User: How does a small helical binder grip a site made largely of loops, where aromatic and other nonpolar side chains sit among exposed backbone groups that need hydrogen-bond partners? The target is a DUF2141 domain-containing protein from Alteromonadales.

Target sequence: MNSTTLLFATITSLLLTTTTYAGEVEFNIDGVNDDSSKLYVQIFKGEENYQNGNAESATITKAKNGKASISFKNLDKGDYALRFFHDQNNNGKLETNLFGMPVEGYGFSNNAKPNFGPVSYQQIKFSVSDDVSKVVNESTVIY

Starting 65-residue minibinder: NKELIEILKFIAKISYEWNVFHAGINAPVGASGEEKQRWQKEYKEIKERLKRIYLETLKELDKLL

Computed backbone of the complex, before any changes:
């Protein structure tokens, strides 16, 4: 068995081990006031992607008994943020008042609540690390 | 008076921030790579327009002092 064959086997093993680590985020939403309309949920990796609306992944779902549980899998380590809205009139968009404030349900990771303006990324960020296979986050809908 | 103008500036700032948020949260779900990139370009343009409107509003409010 020559040295070249042993080197290739070692490199292959290292590459395989680095590709098998992936994080999972479970996002638990409660307080949904209507199970028949859709929740639009998005996850973002890092502040720049959040500010630019560049979602890592997204899903559309419905509540059951006012609750929804969403899973995002195969996430690299890093900081993430979640946001969602409840499309109560089924037009695919979040409705607002004359001041631009939402008039339909919405929410964010870390159960963050706006004060006067919208929440900041720093309030909603959370970490996915290689040491934890699953991160649980939660939010109660804001109406 | 100065106090009223400062309140109006605060309201303008909060409205600007919510309008930027609203434009961003309506990002299309399930869009293709090309459609997503087009939306991101449009979103950037909307943010720039909203910023200009906000800054012009502050300038007009300053004229009342």
């Amino acid at each position: 068995m020559n040295s070249t064959t042993l080197l290739f086997a070692t490199i292959t093993s290292l590459l395989l081990t680095t590709t098998t680590y992936a994080g999972e985020v479970e996002f638990n939403i409660d307080g949904v006031n209507d199970d028949s309309s859709k929740l639009y949920v998005q996850i973002f990796k890092g502040e720049e992607n959040y500010q630019n609306g560049n979602a890592e992944s997204a899903t559309i779902t419905k509540a059951k008994n006012g609750k929804a549980s969403i899973s995002f899998k195969n996430l690299d380590k890093g900081d993430y943020a979640l946001r969602f809205f409840h499309d109560q009139n089924n037009n695919g968009k979040l409705e607002t008042n004359l001041f631009g404030m939402p008039v339909e349900g919405y929410g964010f990771s870390n159960n963050a609540k706006p004060n006067f303006g919208p929440v900041s990324y720093q309030q909603i960020k959370f970490s996915v690390s290689d040491d934890v296979s699953k991160v649980v986050n939660e939010s109660t809908v804001i109406y | 008076n100065k106090e009223l103008i400062e309140i109006l500036k605060f309201i303008a700032k909060i409205s600007y921030e919510w309008n930027v948020f609203h434009a961003g949260i309506n990002a299309p779900v399930g869009a293709s790579g090309e459609e997503k990139q087009r939306w991101q370009k449009e979103y950037k343009e909307i943010k720039e327009r909203l910023k200009r409107i906000y800054l012009e509003t502050l300038k007009e409010l300053d004229k009342l002092l």

Expert: The binder offers both kinds of chemistry. Its first helix lays nonpolar side chains against the target and hydrogen-bonds to loop backbone, its connecting loop meets the target's strands, and its second helix faces a polar stretch around target N54. All structures and binding effects here come from computation, not measurement.

User: Briefly: G30N and binding?

Expert: No predicted effect. The new loop asparagine only grazes target A58, and binder Y43 loses a hydrogen bond to the backbone of target Q51. The starting design remains the parent, the base for further mutations.

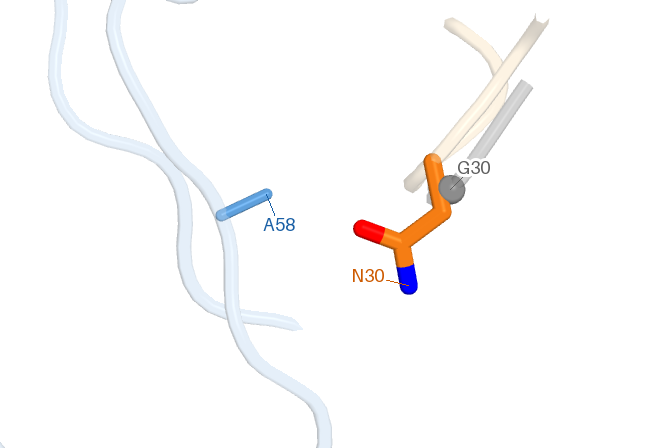
G30N beside target A58, with the old side chain gray, the new one orange and target residues blue. These views use one predicted model apiece and draw its polar contacts as dashes; the text counts only contacts that most of the models share.

User: Does binding survive I25M/Q40L intact?

Expert: Yes, and it is predicted to improve. In helix 1, M25 keeps isoleucine's contacts with target R83, F85 and L94 and adds F84, perhaps because its flexible chain reaches farther. In helix 2, L40 still lies against target N54 but gives up the hydrogen bond. Neither mutation can be credited alone, and both enter the parent.

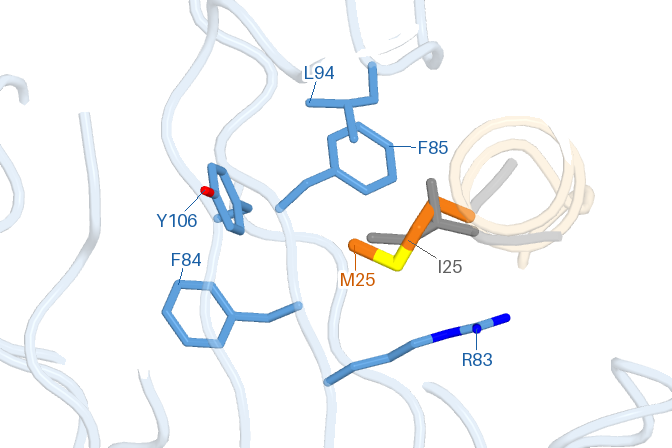
I25M among target R83, F84, F85, L94 and Y106.

User: Compare the Q37E mutant with the parent: which binds more tightly?

Expert: Neither; they look equivalent in the predictions. This helix 2 position makes no lasting target contact, with or without a charge. The parent keeps Q37.

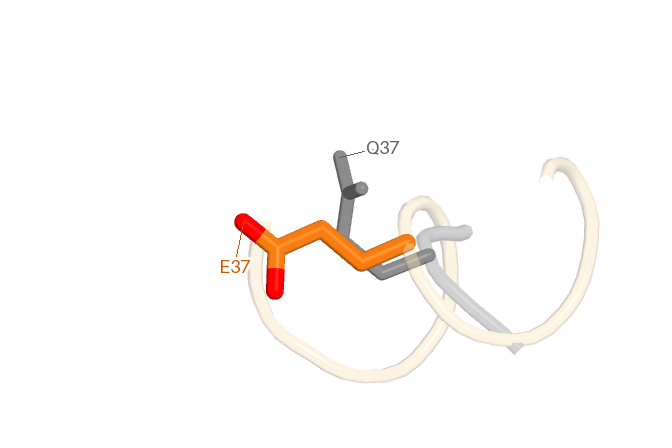
Q37E, with no target residue near enough to draw.

User: Your verdict on W18T/M25I: a help, a hindrance, or neither?

Expert: A large predicted hindrance, so the parent stands. In helix 1, W18 spreads across target G100, M101, P102, P114, G117 and P118 and hydrogen-bonds to the F116 backbone. The mutant cannot be placed reliably, so its contacts are unknown. Threonine is probably too small to replace the indole, though M25I also undoes part of the earlier improving pair.

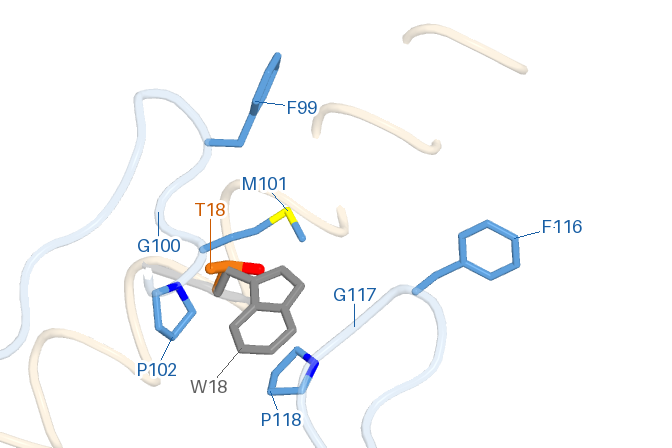
W18T laid onto the parent's pose, with target F99, G100, M101, P102, F116, G117 and P118.

User: Does F10L/W39L make this a weaker binder?

Expert: Yes, weaker by prediction. In helix 1, F10 rests against target F116, a contact that leucine fails to hold, and binder I14 loses target G117. In helix 2, W39 only brushes target G53, and L39 has no stable partner. The lost aromatic pairing is a plausible cause, but it is not isolated. Neither mutation is kept.

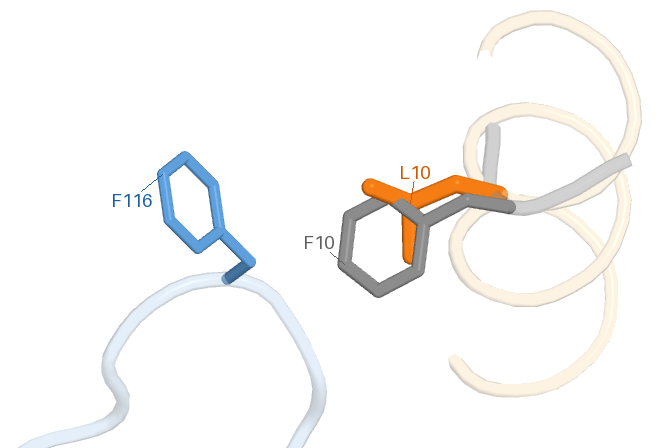
F10L beside target F116.

User: How's binding affected by R52K?

Expert: It isn't, really, in the predictions. The swap preserves a positive charge in helix 2, and neither residue engages the target. The parent keeps R52.

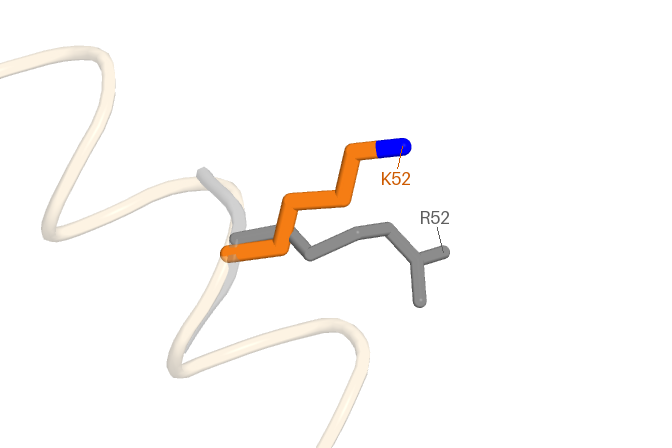
R52K, with no target residue close enough to show.

User: Briefly: Q37E/R38E and binding?

Expert: No computed effect. Helix 2 becomes more negative, but neither position holds a target contact before or after, which probably explains the tolerance. The parent is unchanged.

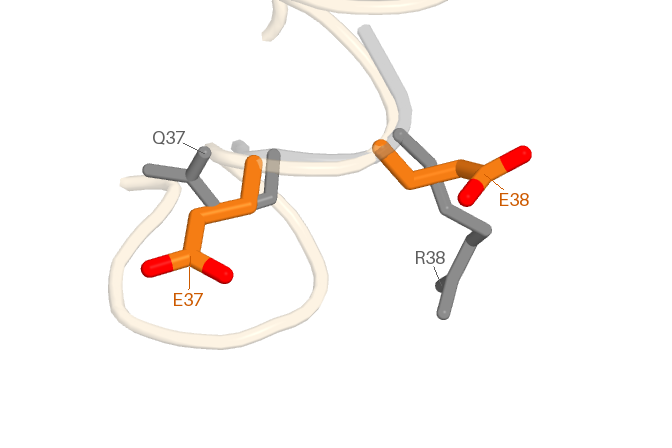
Q37E/R38E, with no target residue within drawing range.

User: Does binding survive H22A/G30N intact?

Expert: Yes, and modelled binding improves. In helix 1, H22 touches target L94 and T96 and hydrogen-bonds to the L94 backbone, whereas alanine merely skims those residues and G100. N30 again grazes target A58. G30N alone is neutral in the starting design, which points toward H22A, although the background differs. The contacts do not explain the gain; perhaps histidine is costly to bury here. This mutant becomes the parent.

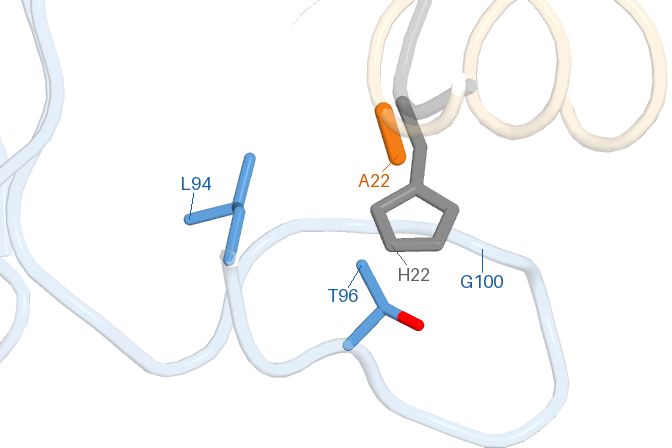
H22A near target L94, T96 and G100.

User: Which binds more tightly, K36I/Y43L or the parent?

Expert: The parent, by a wide predicted margin, so it stays. K36 hydrogen-bonds to target N54 and the A55 backbone, which an isoleucine side chain cannot do. Y43 lies against target N52 and G53, which leucine hardly reaches. Either loss could loosen helix 2 from this polar stretch.

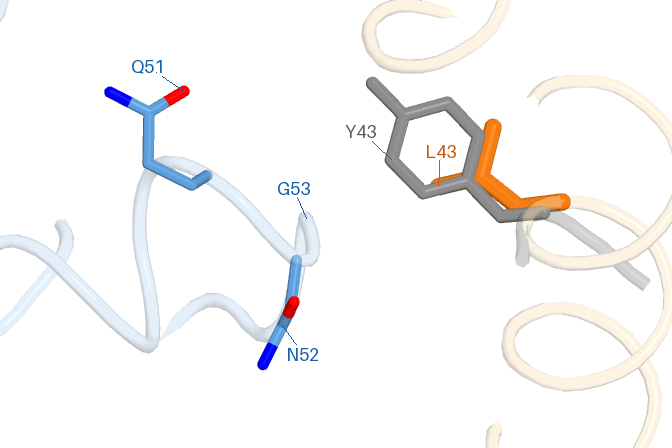
Y43L beside target Q51, N52 and G53.

User: Is R38E alone a help, a hindrance, or neither?

Expert: Neither, as computed. Arginine and glutamate both lack a stable target contact here, so the charge reversal seems to go unnoticed. R38 stays.

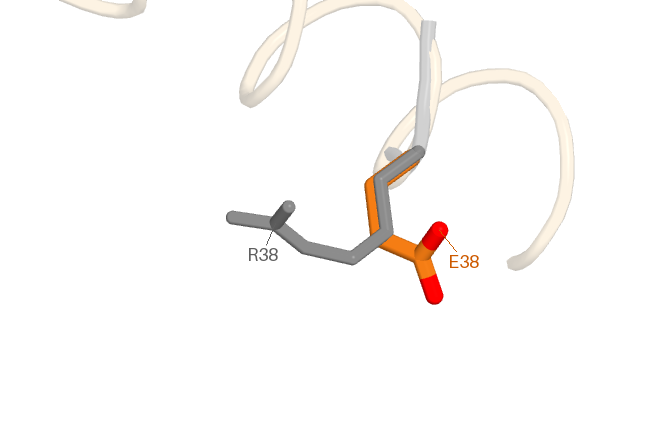
R38E, with no target residue near enough to appear.

User: I wonder whether S15F/Y43L makes this a weaker binder.

Expert: Yes, it is predicted to be much weaker. In helix 1, F15 still touches target F99 but lacks serine's hydroxyl and loses the hydrogen bond to that residue's backbone. L43 again scarcely meets target N52 and G53. Both mutants containing Y43L fare badly, but each also removes hydrogen bonding through its other mutation, so the blame is unresolved. The parent stands.

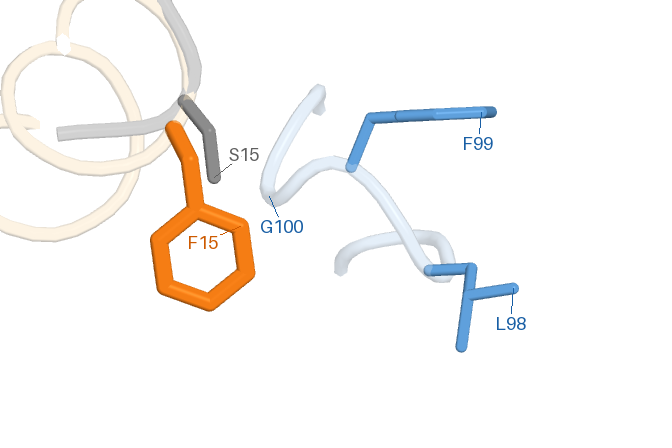
S15F beside target L98, F99 and G100.

User: How's binding affected by F10I/M25W?

Expert: Very negatively, the predictions say. I10 loses target F116. W25 keeps methionine's partners and adds target Q42, but neighbouring binder N26 loses its contact with target K93 and its hydrogen bond to the L94 backbone. The bulky ring might shift the helix, or the loss of F10 might. Neither mutation is kept.

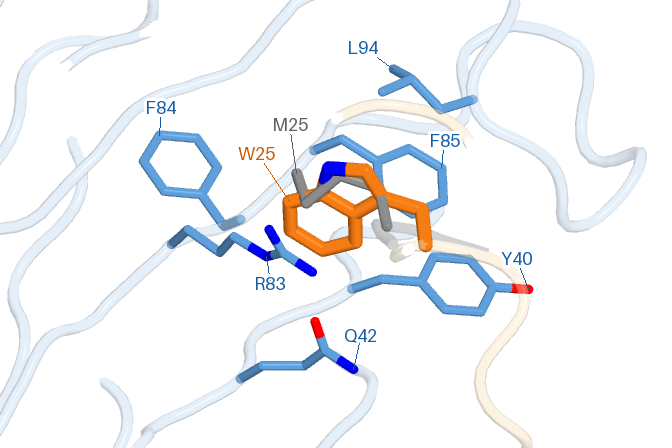
M25W among target Y40, Q42, R83, F84, F85 and L94.

User: Briefly: N19T/G24Y and binding?

Expert: It greatly impairs predicted binding. Both lie in helix 1, where position 19 only brushes target F99 and G100 either way. Y24 keeps glycine's backbone hydrogen bond to target R83, meets F44, Y50, G53 and R83, and adds hydrogen bonds to Y50 and R83. Yet binder I14 loses target G117, and binder Y43 loses target G53. Tyrosine may prop the partners apart despite its local contacts. The parent stays.

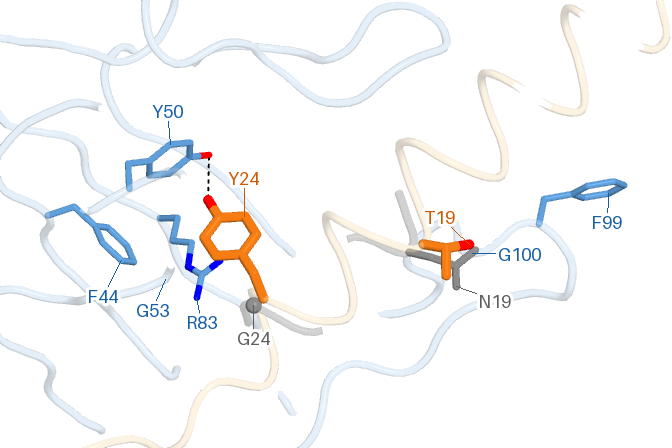
N19T/G24Y with target F44, Y50, G53, R83, F99 and G100.

User: Does binding survive A31P intact?

Expert: Yes, and it is expected to improve. Neither residue at this loop position holds a target contact, but binder N30 now settles against target A58 and hydrogen-bonds to its backbone. Binder W39 gains a hydrogen bond to the target G53 backbone, while binder K36 loses its bond to target A55. Proline restricts backbone rotation, so it may hold the loop in a useful shape. A31P joins the parent.

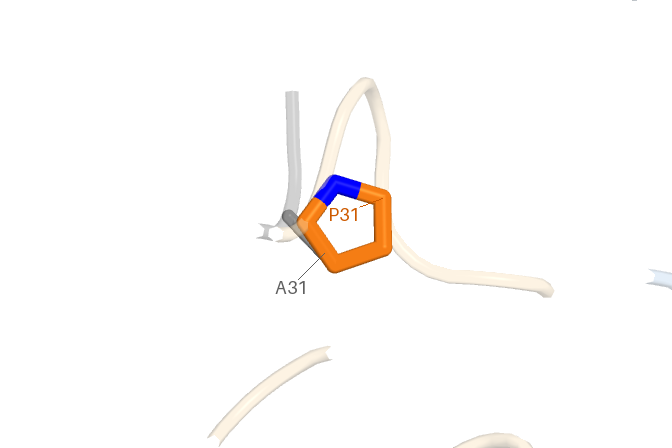
A31P, with no target residue close enough to draw.

User: Your verdict on F10V/W39F: help, hindrance, or neither?

Expert: A major hindrance in the predictions, and neither is kept. V10 loses target F116. F39 touches target G53 but lacks the indole NH to bond with its backbone. Binder N26 again loses its hold on target K93 and L94, this time with M25 intact, and binder I14 loses target G117, as in every F10 mutant. That suggests F10 helps seat helix 1.

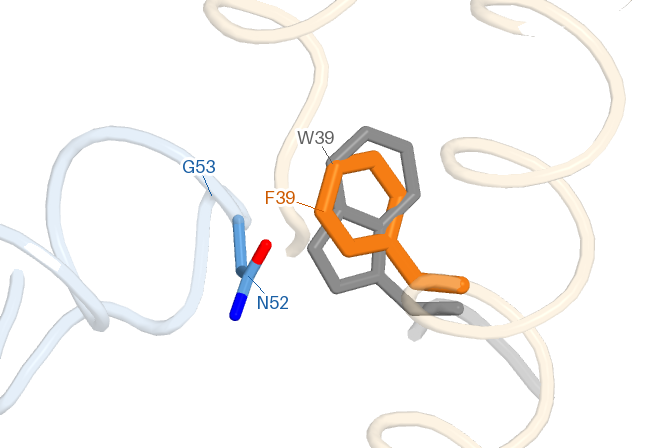
W39F beside target N52 and G53.

User: Does N19E/G24Y make this a weaker binder?

Expert: Yes, far weaker as modelled. E19, like asparagine, only skims target F99 and G100, while Y24 again meets target F44, Y50, G53 and R83. Binder I11 and S15 lose their packing against target F99, and binder M25 loses target F84. Two poor results with different residues at 19 cast suspicion on tyrosine's bulk, without isolating it. The parent stands.

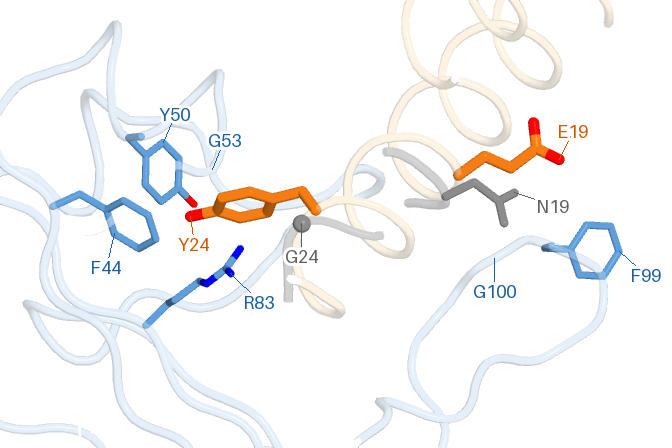
N19E/G24Y with target F44, Y50, G53, R83, F99 and G100.

User: Which design is best overall?

Expert: The one carrying H22A/I25M/G30N/A31P/Q40L. It is predicted to bind far better than the start, with a confidently modelled interface.

Final sequence: NKELIEILKFIAKISYEWNVFAAGMNAPVNPSGEEKQRWLKEYKEIKERLKRIYLETLKELDKLL

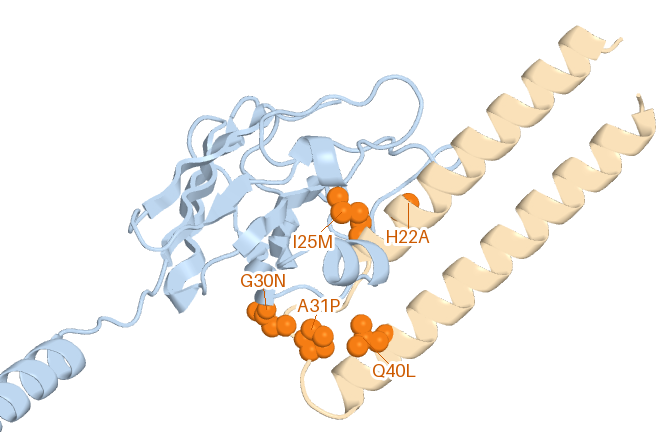
The final complex, with the target pale blue, the binder pale orange and side chains that differ from the start as orange spheres.

User: So what does this target want from a binder?

Expert: The predictions favor aromatics on helix 1 against the target's loops: F10 on target F116, and W18 across the glycine- and proline-rich patch, supported by I14 and F21. They favor small residues at 15, 22 and 24, with serine at 15 supplying a hydrogen bond, and flexible M25 against target R83, F84, F85 and L94.

Target backbone is a recurring partner, accepting or supplying hydrogen bonds for binder S15, W18, N26, N30, W39 and K47. In the binder's loop, V29 gives nonpolar contact and P31 appears to help indirectly. On helix 2, the favored design keeps K36 and Y43 against target N52 to N54, with L40 alongside, while the substitutions tried at 37, 38 and 52 make little difference.

The predictions argue against aliphatic replacements for F10, shrinking W18, bulky rings at 15, 24 or 25, and stripping polar groups from 36, 39 or 43, though each warning rests on paired mutations. Added contacts at one position are worth little if the rest of the interface slips.